The target is a CoA-binding domain-containing protein, or possibly one domain of it. Its site, a surface of helices and loops, is met by an 81-residue minibinder.

Target sequence: MDDIRDISDDEARVAELVRSARRIAVLGIKTEAQSDQPAFYVASYLQGAGVEVIPVPVYYPDVKTILGQQVYRRVADVPGPIDIVDVFRRGQDVAGHLDDLLAARPRAVWLQSGIRNDQVAERLVEAGILVVQDRCLMVEHRRHAGRG

Starting binder: MEEKKVSIFKENFLEAFDKAYEEAEKILGADSGEMDQKLYTFDDDDSPILAQLTMRKGDKELIARFYRDNGKIKLDVYLIE

Here is the predicted structure of the unmutated complex.
């Protein structure tokens, strides 16, 4: 069966998702101490561009805020609707978050550059969730949402 | 053939990232929505390279390389012809 909800190669649907997303949870976000790493600077970019960024770190148990926002330890604990869960977890580690992602019921799950897990993607698609794999949300946002 | 067009230091990654686009838009005569772009990131703590951004319009390609250097970001931008 063709998996039309994995939109990784559908430029028009990726552009529409990026232009419409307002609340983005960043799973696996790092802290200001790692500001030269994508798991931080992508979130910082999105916030500076007007996106409501919700930090969901996997590590740093004593950290209470990132980018001035309250952290949550599970995506499913984030109040209100989530447009995109932006995932910074290695492909082999994404599966451990599947139950959390399914419970959160975001509009889309976005696996960042170099991250792909087709089994997790299939499960998310079966649940009606859009999936993007192996793309950088910061680059796509600059490309599509910054156009006048 | 690779020609270095820019070599500069910035305080953080996003400032360098914005500068890379500014230079690419000037040299390629295009805004970011008109370019093919791909960002490659590196997670090797022992390597000084943090990322490489490729930006292409027509026959021209720019490569921006981002390096960790003493708490700052070194940005090198190359034109590939």
């Amino acid at each position: 069966m063709d998996d039309i909800r994995d939109i990784s190669d559908d430029e028009a649907r990726v552009a529409e998702l990026v232009r419409s997303a307002r609340r983005i949870a960043v799973l696996g976000i790092k802290t200001e101490a790692q500001s030269d790493q994508p798991a931080f600077y992508v979130a910082s970019y999105l916030q500076g561009a007007g996106v409501e960024v919700i930090p969901v770190p996997v590590y740093y148990p004593d950290v209470k805020t990132i980018l001035g926002q309250q952290v949550y330890r599970r995506v499913a604990d984030v109040p209100g609707p989530i447009d995109i869960v932006d995932v910074f977890r290695r492909g082999q580690d994404v599966a451990g978050h599947l139950d959390d992602l399914l419970a959160a019921r975001p509009r889309a799950v976005w696996l960042q550059s170099g991250i792909r897990n087709d089994q997790v993607a299939e499960r998310l698609v079966e649940a009606g969730i859009l999936v993007v794999q192996d793309r950088c949300l910061m680059v796509e946002h600059r490309r599509h949402a910054g156009r006048g | 053939m690779e020609e270095k067009k820019v070599s500069i230091f910035k305080e953080n990654f996003l400032e360098a990232f914005d500068k890379a686009y500014e230079e690419a838009e000037k040299i390629l005569g295009a805004d970011s929505g008109e370019m093919d772009q791909k960002l490659y990131t590196f997670d090797d703590d022992d390597s000084p390279i943090l990322a490489q951004l490729t930006m292409r319009k027509g026959d021209k390609e720019l490569i921006a390389r981002f390096y960790r250097d003493n708490g700052k970001i070194k940005l090198d931008v190359y034109l590939i012809e």

The site includes target Pro38, Tyr41, Ser44, Tyr45, Met138, Val139, Arg142 and Arg143 in helices, and Asp36, Ser113, Asp134 and Cys136 in loops. All complexes here are computed models, and all binding outcomes are predictions drawn from them. Each round mutates the parent sequence, meaning the best binder so far.

## Round 1

Binder Phe13 rests against target Tyr41, and Ser32 hydrogen-bonds to the backbone of target Arg142. What follows from Phe13 to Ile and Ser32 to Leu?

Predicted affinity rises, and both mutations enter the parent sequence. Ile13 keeps the tyrosine contact, while Leu32 lies against target Arg142 and Arg147. Binder Asp31 gains a salt bridge to target Arg147, and binder Met35 a backbone hydrogen bond to target Arg143. A better-seated loop may explain the gain, though neither mutation is tested alone.

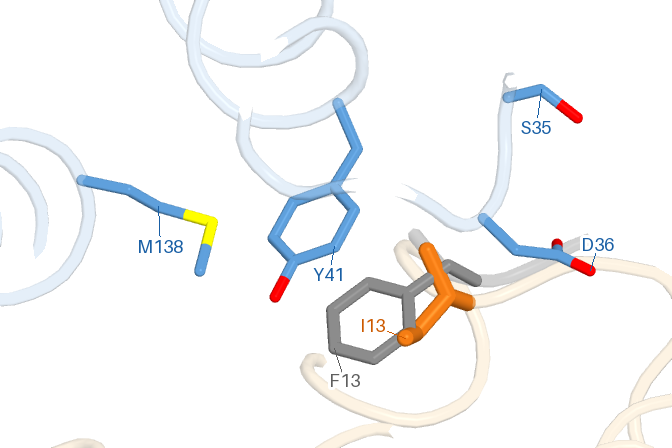
Phe13 to Ile near target Tyr41 and Met138, with the old side chain gray, the new one orange and target residues blue. Dashes in these pictures mark polar contacts in a single prediction; some don't hold up in repeat predictions, and the text doesn't count them.

## Round 2

Ile13 touches target Tyr41, Asp31 pairs with target Arg147, and Gly33 grazes target Arg143. How do Ile13 to Val, Asp31 to Glu and Gly33 to Gln fare?

Predicted affinity falls sharply. Val13 still reaches the tyrosine, but the salt bridge and binder Met35's backbone bond disappear. Replacing flexible glycine may help unsettle the loop.

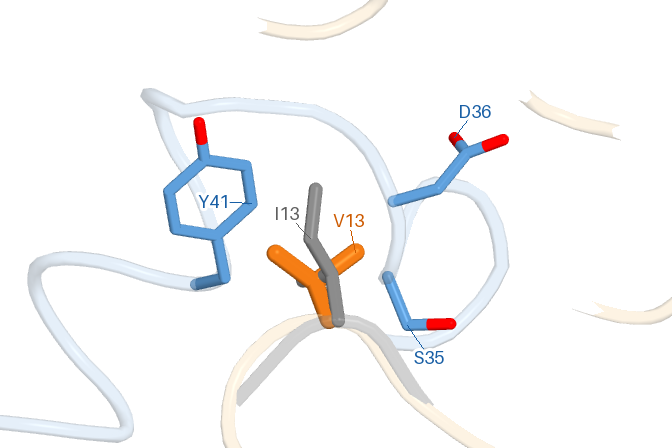
Ile13 to Val near target Asp36 and Tyr41.

## Round 3

Phe17 contacts target Tyr41 and Met138, Gln37 target Val139 and Arg143, and Leu50 target Asp36. What about Phe17 to Lys, Gln37 to Ser and Leu50 to Lys?

Predicted affinity falls steeply, with no reliable bound arrangement. Burying a charge where the ring sat is one plausible cause.

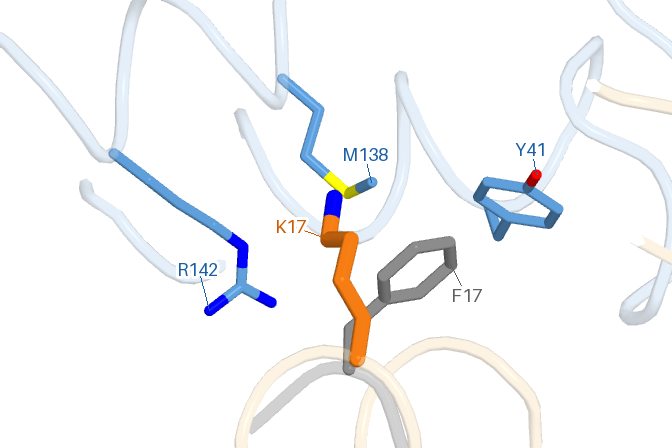
Phe17 to Lys, overlaid on the parent's pose, near target Tyr41, Met138 and Arg142.

## Round 4

Leu39 sits against target Cys136 and Val139, and Ala51 skims target Tyr41. What do the strand mutations Leu39 to Val and Ala51 to Leu bring?

They bring a large fall in predicted affinity. Val39 keeps both neighbors and Leu51 gains none, while binder Thr41 loses target Pro38. The strands may sit differently against the site.

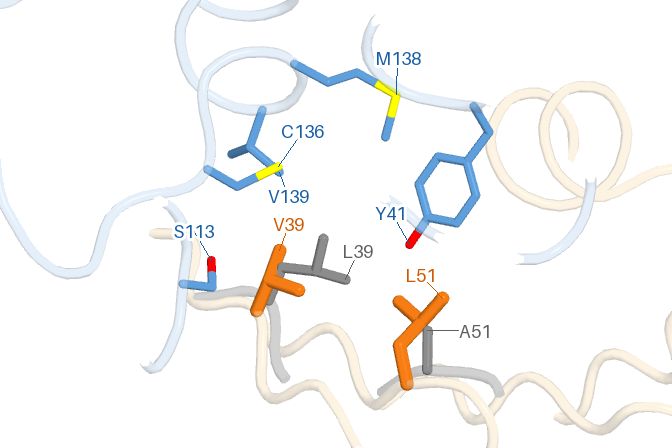
Leu39 to Val and Ala51 to Leu near target Tyr41, Cys136 and Val139.

## Round 5

Phe42 brushes target Gln37, and Leu50 leans on target Asp36. Where do Phe42 to Asn and Leu50 to His lead?

Predicted affinity falls. His50 adds a hydrogen bond to the backbone of target Asp36, while Asn42 makes no lasting contact. That bond may not repay the lost hydrophobic surface.

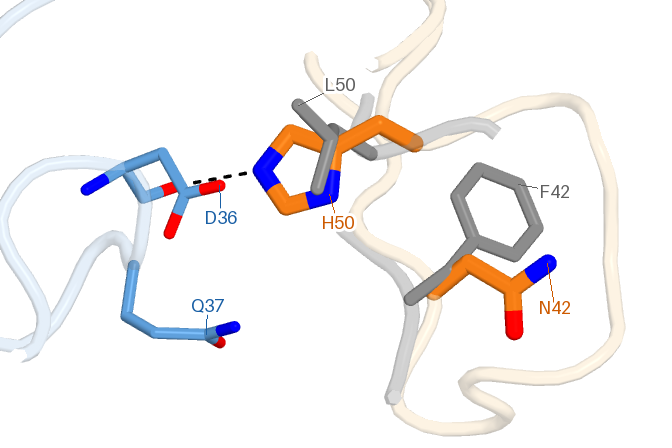
Leu50 to His and Phe42 to Asn near target Asp36 and Gln37.

## Round 6

Asp18 forms a salt bridge with target Arg142, Asp44 hydrogen-bonds to target Gln37, and Leu53 grazes target Val139. What comes of Asp18 to Ser, Asp44 to Tyr and Leu53 to Asn?

A steep fall in predicted affinity follows. Ser18 hydrogen-bonds to the arginine, Tyr44 loses its bond, and Asn53 drops out of contact. Several polar contacts elsewhere also vanish, so the losses may add up.

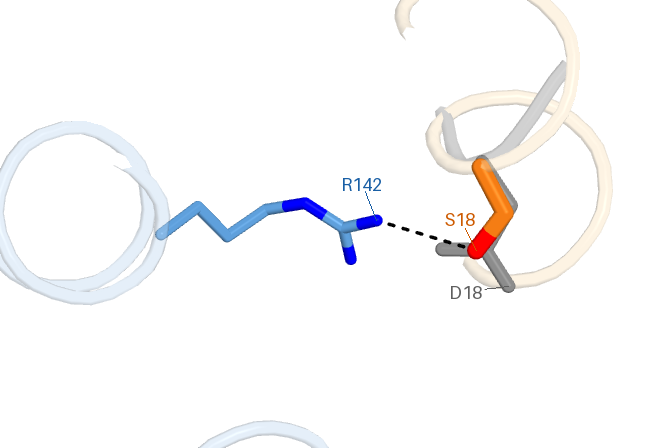
Asp18 to Ser near target Arg142.

## Round 7

Tyr21 lies against target Arg142, and Leu39 against target Cys136 and Val139. What is the effect of Tyr21 to Phe and Leu39 to Ile?

Predicted affinity holds about level, and the parent sequence stays. Both replacements preserve that packing. Binder Asp31 loses its salt bridge, which suggests the bridge is dispensable.

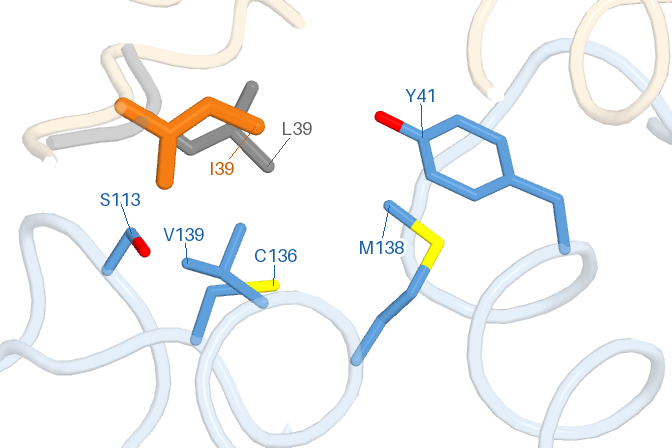
Leu39 to Ile near target Cys136 and Val139.

## Round 8

Asp18 pairs with target Arg142, Leu39 covers target Cys136 and Val139, and Ile73 skims target Asp36. How do Asp18 to Gly, Leu39 to Glu and Ile73 to Glu turn out?

Predicted affinity falls sharply, and the binder's placement becomes uncertain. Glutamate probably suits the nonpolar patch poorly, and glycine may loosen the helix.

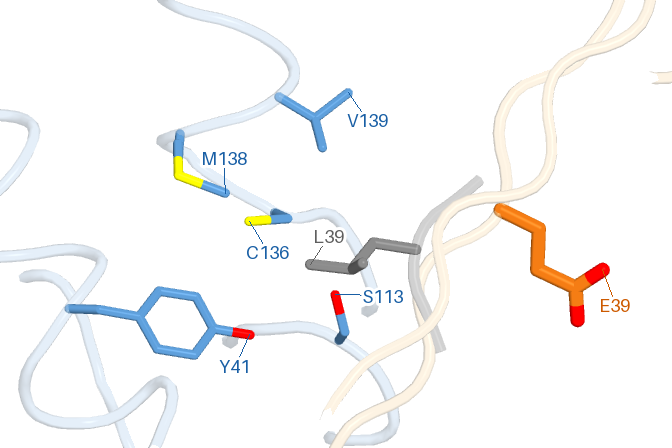
Leu39 to Glu, overlaid on the parent's pose, near target Cys136 and Val139.

## Round 9

With Asp18 bridging to target Arg142 and Leu53 just reaching target Val139, what do Asp18 to Tyr and Leu53 to Tyr do?

Predicted affinity falls a long way. Tyr18 meets target Tyr45 instead, Tyr53 stays marginal, and other contacts with target Asp134, Arg143 and Arg147 are lost. The added bulk may displace the binder.

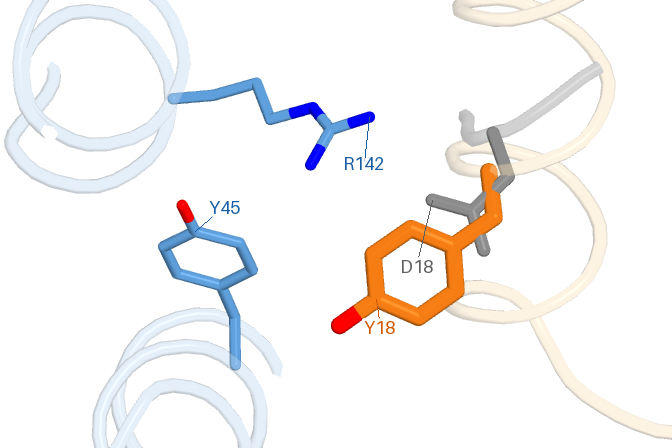
Asp18 to Tyr near target Tyr45 and Arg142.

## Round 10

Asp18 pairs with target Arg142, and Leu50 touches target Asp36. What happens with Asp18 to Trp and Leu50 to Gln?

The fall in predicted affinity is large. Yet Trp18 rests on target Tyr45 and Arg142, and Gln50 hydrogen-bonds to the backbone of target Asp36. Although the salt bridge goes, the contacts offer no clear explanation.

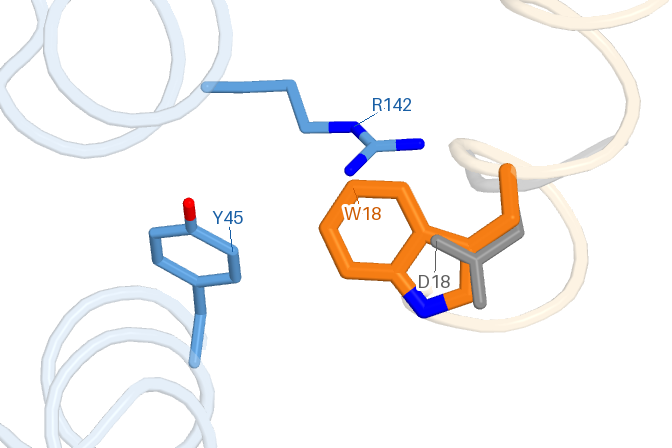
Asp18 to Trp near target Tyr45 and Arg142.

## Round 11

Ile13 meets target Tyr41, Lys38 holds target Asp134 by a salt bridge and a hydrogen bond, and Phe42 brushes target Gln37. What about Ile13 to Lys, Lys38 to Leu and Phe42 to Leu?

Predicted affinity falls steeply, and no dependable complex emerges. Adding a charge beside the tyrosine and removing the aspartate's partner could both contribute.

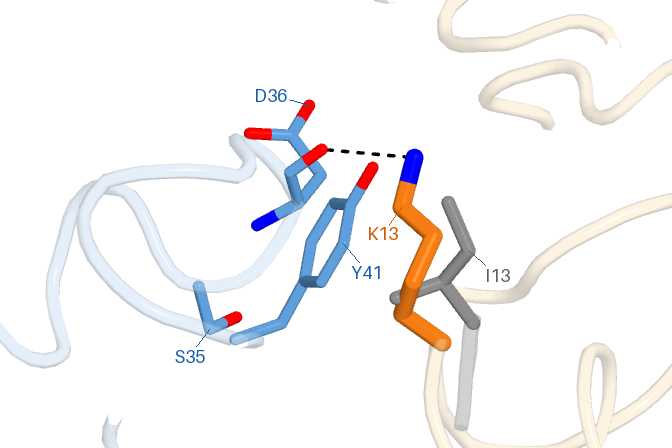
Ile13 to Lys, overlaid on the parent's pose, near target Asp36 and Tyr41.

## Round 12

Phe17 contacts target Tyr41 and Met138, Tyr21 lies on target Arg142, and Gly33 grazes target Arg143. How do Phe17 to Tyr, Tyr21 to Trp and Gly33 to Asn fare?

Predicted affinity rises, and all three join the parent sequence. Tyr17 adds a hydrogen bond to target Tyr41, Trp21 spans target Met138, Val139 and Arg142, and Asn33 stays peripheral. The rings' new contacts likely outweigh the salt bridges that binder Asp18 and Asp31 lose.

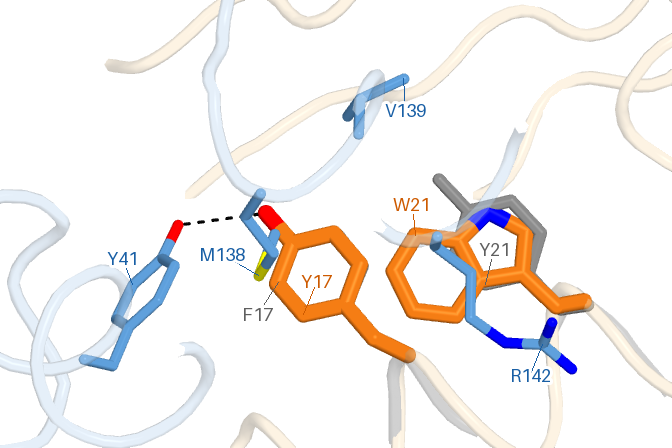
Phe17 to Tyr and Tyr21 to Trp near target Tyr41, Met138, Val139 and Arg142.

## Round 13

Binder Glu2, Gln52 and Asp59 have no lasting target partners. What follows from Glu2 to Lys, Gln52 to Ala and Asp59 to Asn?

Predicted affinity is essentially unchanged, and the mutations are not kept. The replacements also miss the target, which probably explains it.

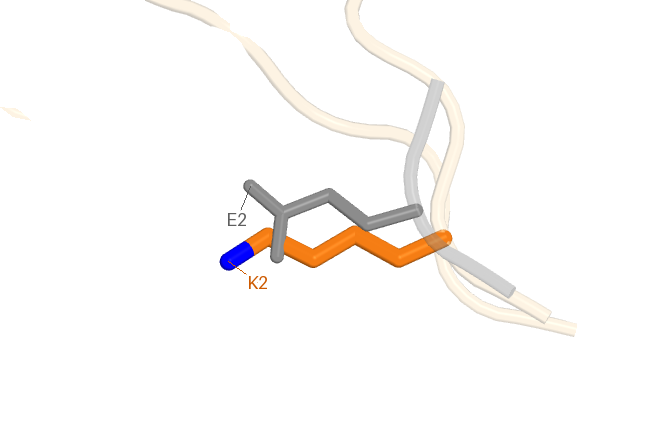
Glu2 to Lys, with no target residue near enough to draw.

## Round 14

Asp31 now lacks a target partner, while Arg68 forms a salt bridge with target Asp36. What do Asp31 to Pro and Arg68 to Lys bring?

Predicted affinity hardly moves, so the parent sequence stands. Lys68 keeps the bridge, suggesting that either positive side chain serves.

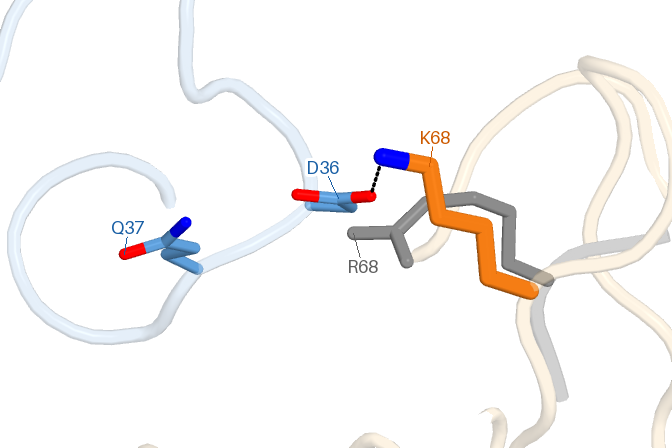
Arg68 to Lys near target Asp36 and Gln37.

## Round 15

Tyr17 engages target Tyr41 and Met138, Leu39 target Cys136 and Val139, and Arg68 target Asp36. Where do Tyr17 to Arg, Leu39 to Tyr and Arg68 to Leu lead?

They lead to a sharp fall in predicted affinity, with the binding geometry unresolved. A lost ring, a crowded patch and a missing charge are all possible causes.

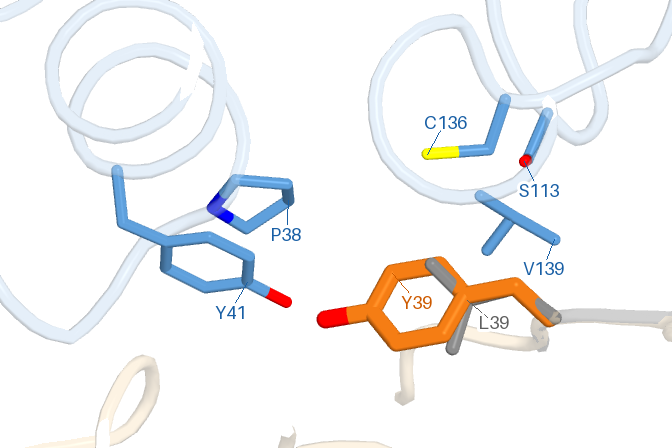
Leu39 to Tyr, overlaid on the parent's pose, near target Pro38, Cys136 and Val139.

## Round 16

Binder Ile13, Leu14 and Tyr17 all contact target Tyr41. What comes of Ile13 to Met, Leu14 to Gln and Tyr17 to Gln?

Predicted affinity falls heavily, and the binder cannot be placed reliably. Two glutamines probably leave this helix face too polar.

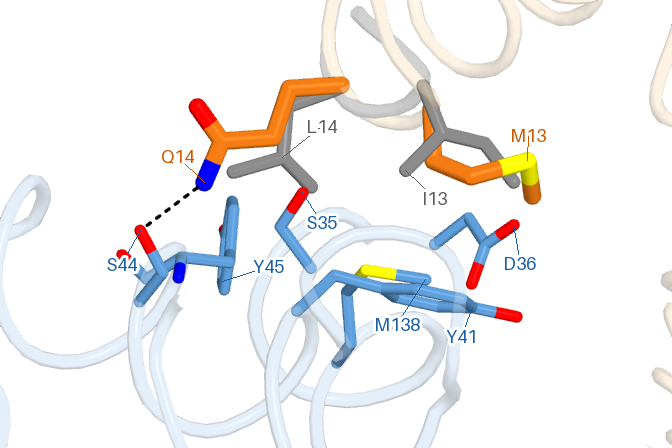
Leu14 to Gln and Ile13 to Met near target Tyr41, Ser44 and Tyr45.

## Round 17

Leu14 nestles among target Tyr41, Ser44 and Tyr45, while Lys38 and Arg68 pair with target Asp134 and Asp36. How do Leu14 to Trp, Lys38 to Arg and Arg68 to Lys turn out?

Predicted affinity falls sharply. Trp14 keeps the same neighbors and both bridges survive, but the hydrogen bond to target Asp134's backbone goes. Since Lys68 is tolerated in round 14, that loss or tryptophan's bulk seems the likelier cause.

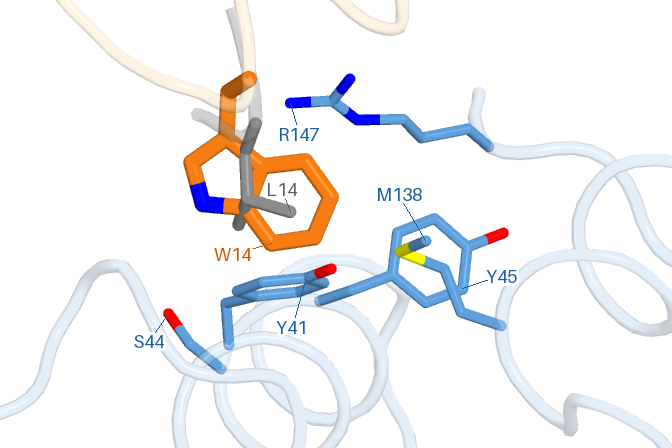
Leu14 to Trp near target Tyr41, Ser44 and Tyr45.

## Round 18

Given Leu14's place among target Tyr41, Ser44 and Tyr45, and Arg68's bridge to target Asp36, what do Leu14 to Ala and Arg68 to Tyr do?

A fall in predicted affinity results. Ala14 no longer reaches the target, and Tyr68 only skims the aspartate. Either loss could be responsible.

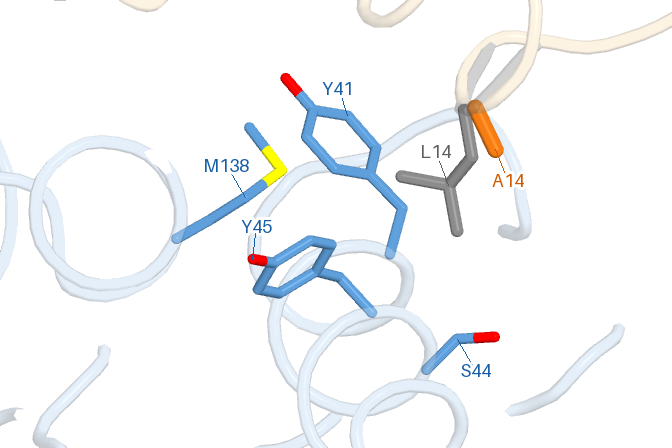
Leu14 to Ala near target Tyr41, Ser44 and Tyr45.

## Round 19

Ile13 and Leu14 both touch target Tyr41, and binder Thr41 rests on target Pro38. What happens with Ile13 to Val, Leu14 to Ile and Thr41 to Arg?

Predicted affinity falls. Arg41 gains a hydrogen bond to target Ser113's backbone, but Ile14 misses target Tyr41 and binder Leu39 loses target Val139. The lost packing may outweigh the bond.

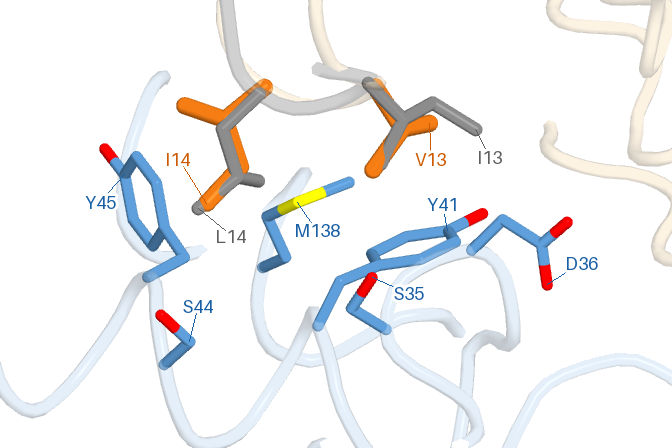
Leu14 to Ile and Ile13 to Val near target Tyr41, Ser44 and Tyr45.

## The resulting design

The best design comes from round 12, with predicted affinity far above the start. It carries Phe13 to Ile, Phe17 to Tyr, Tyr21 to Trp, Ser32 to Leu and Gly33 to Asn.

Final binder: MEEKKVSIFKENILEAYDKAWEEAEKILGADLNEMDQKLYTFDDDDSPILAQLTMRKGDKELIARFYRDNGKIKLDVYLIE

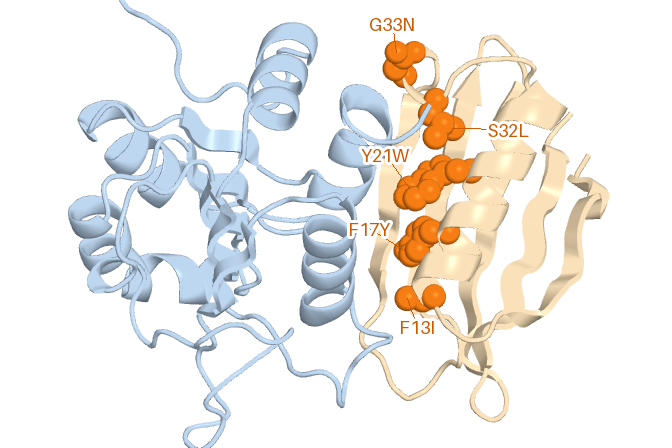
The final complex, with the target pale blue, the binder pale orange and side chains that differ from the start as orange spheres.

Because mutations come in groups, preferences at single positions are inferences. The predictions favor a binder helix with medium-sized aliphatic residues, Ile13 and Leu14, against target Tyr41, followed by aromatic Tyr17 and Trp21, which extend the cover over target Met138, Val139 and Arg142. Binder Leu32 adds packing on that arginine, and leucine or isoleucine at position 39 suits target Cys136 and Val139.

Around this center, the favored design keeps binder Gln37, Thr41 and Leu50 in contact, with Lys38 facing target Asp134 and a positive side chain at 68 facing target Asp36. The predictions disfavor combinations that put charge at binder positions 13, 17 or 39, resize Leu14 or replace Asp18, even though its salt bridge appears dispensable. They also suggest against trading hydrophobic packing for an extra hydrogen bond.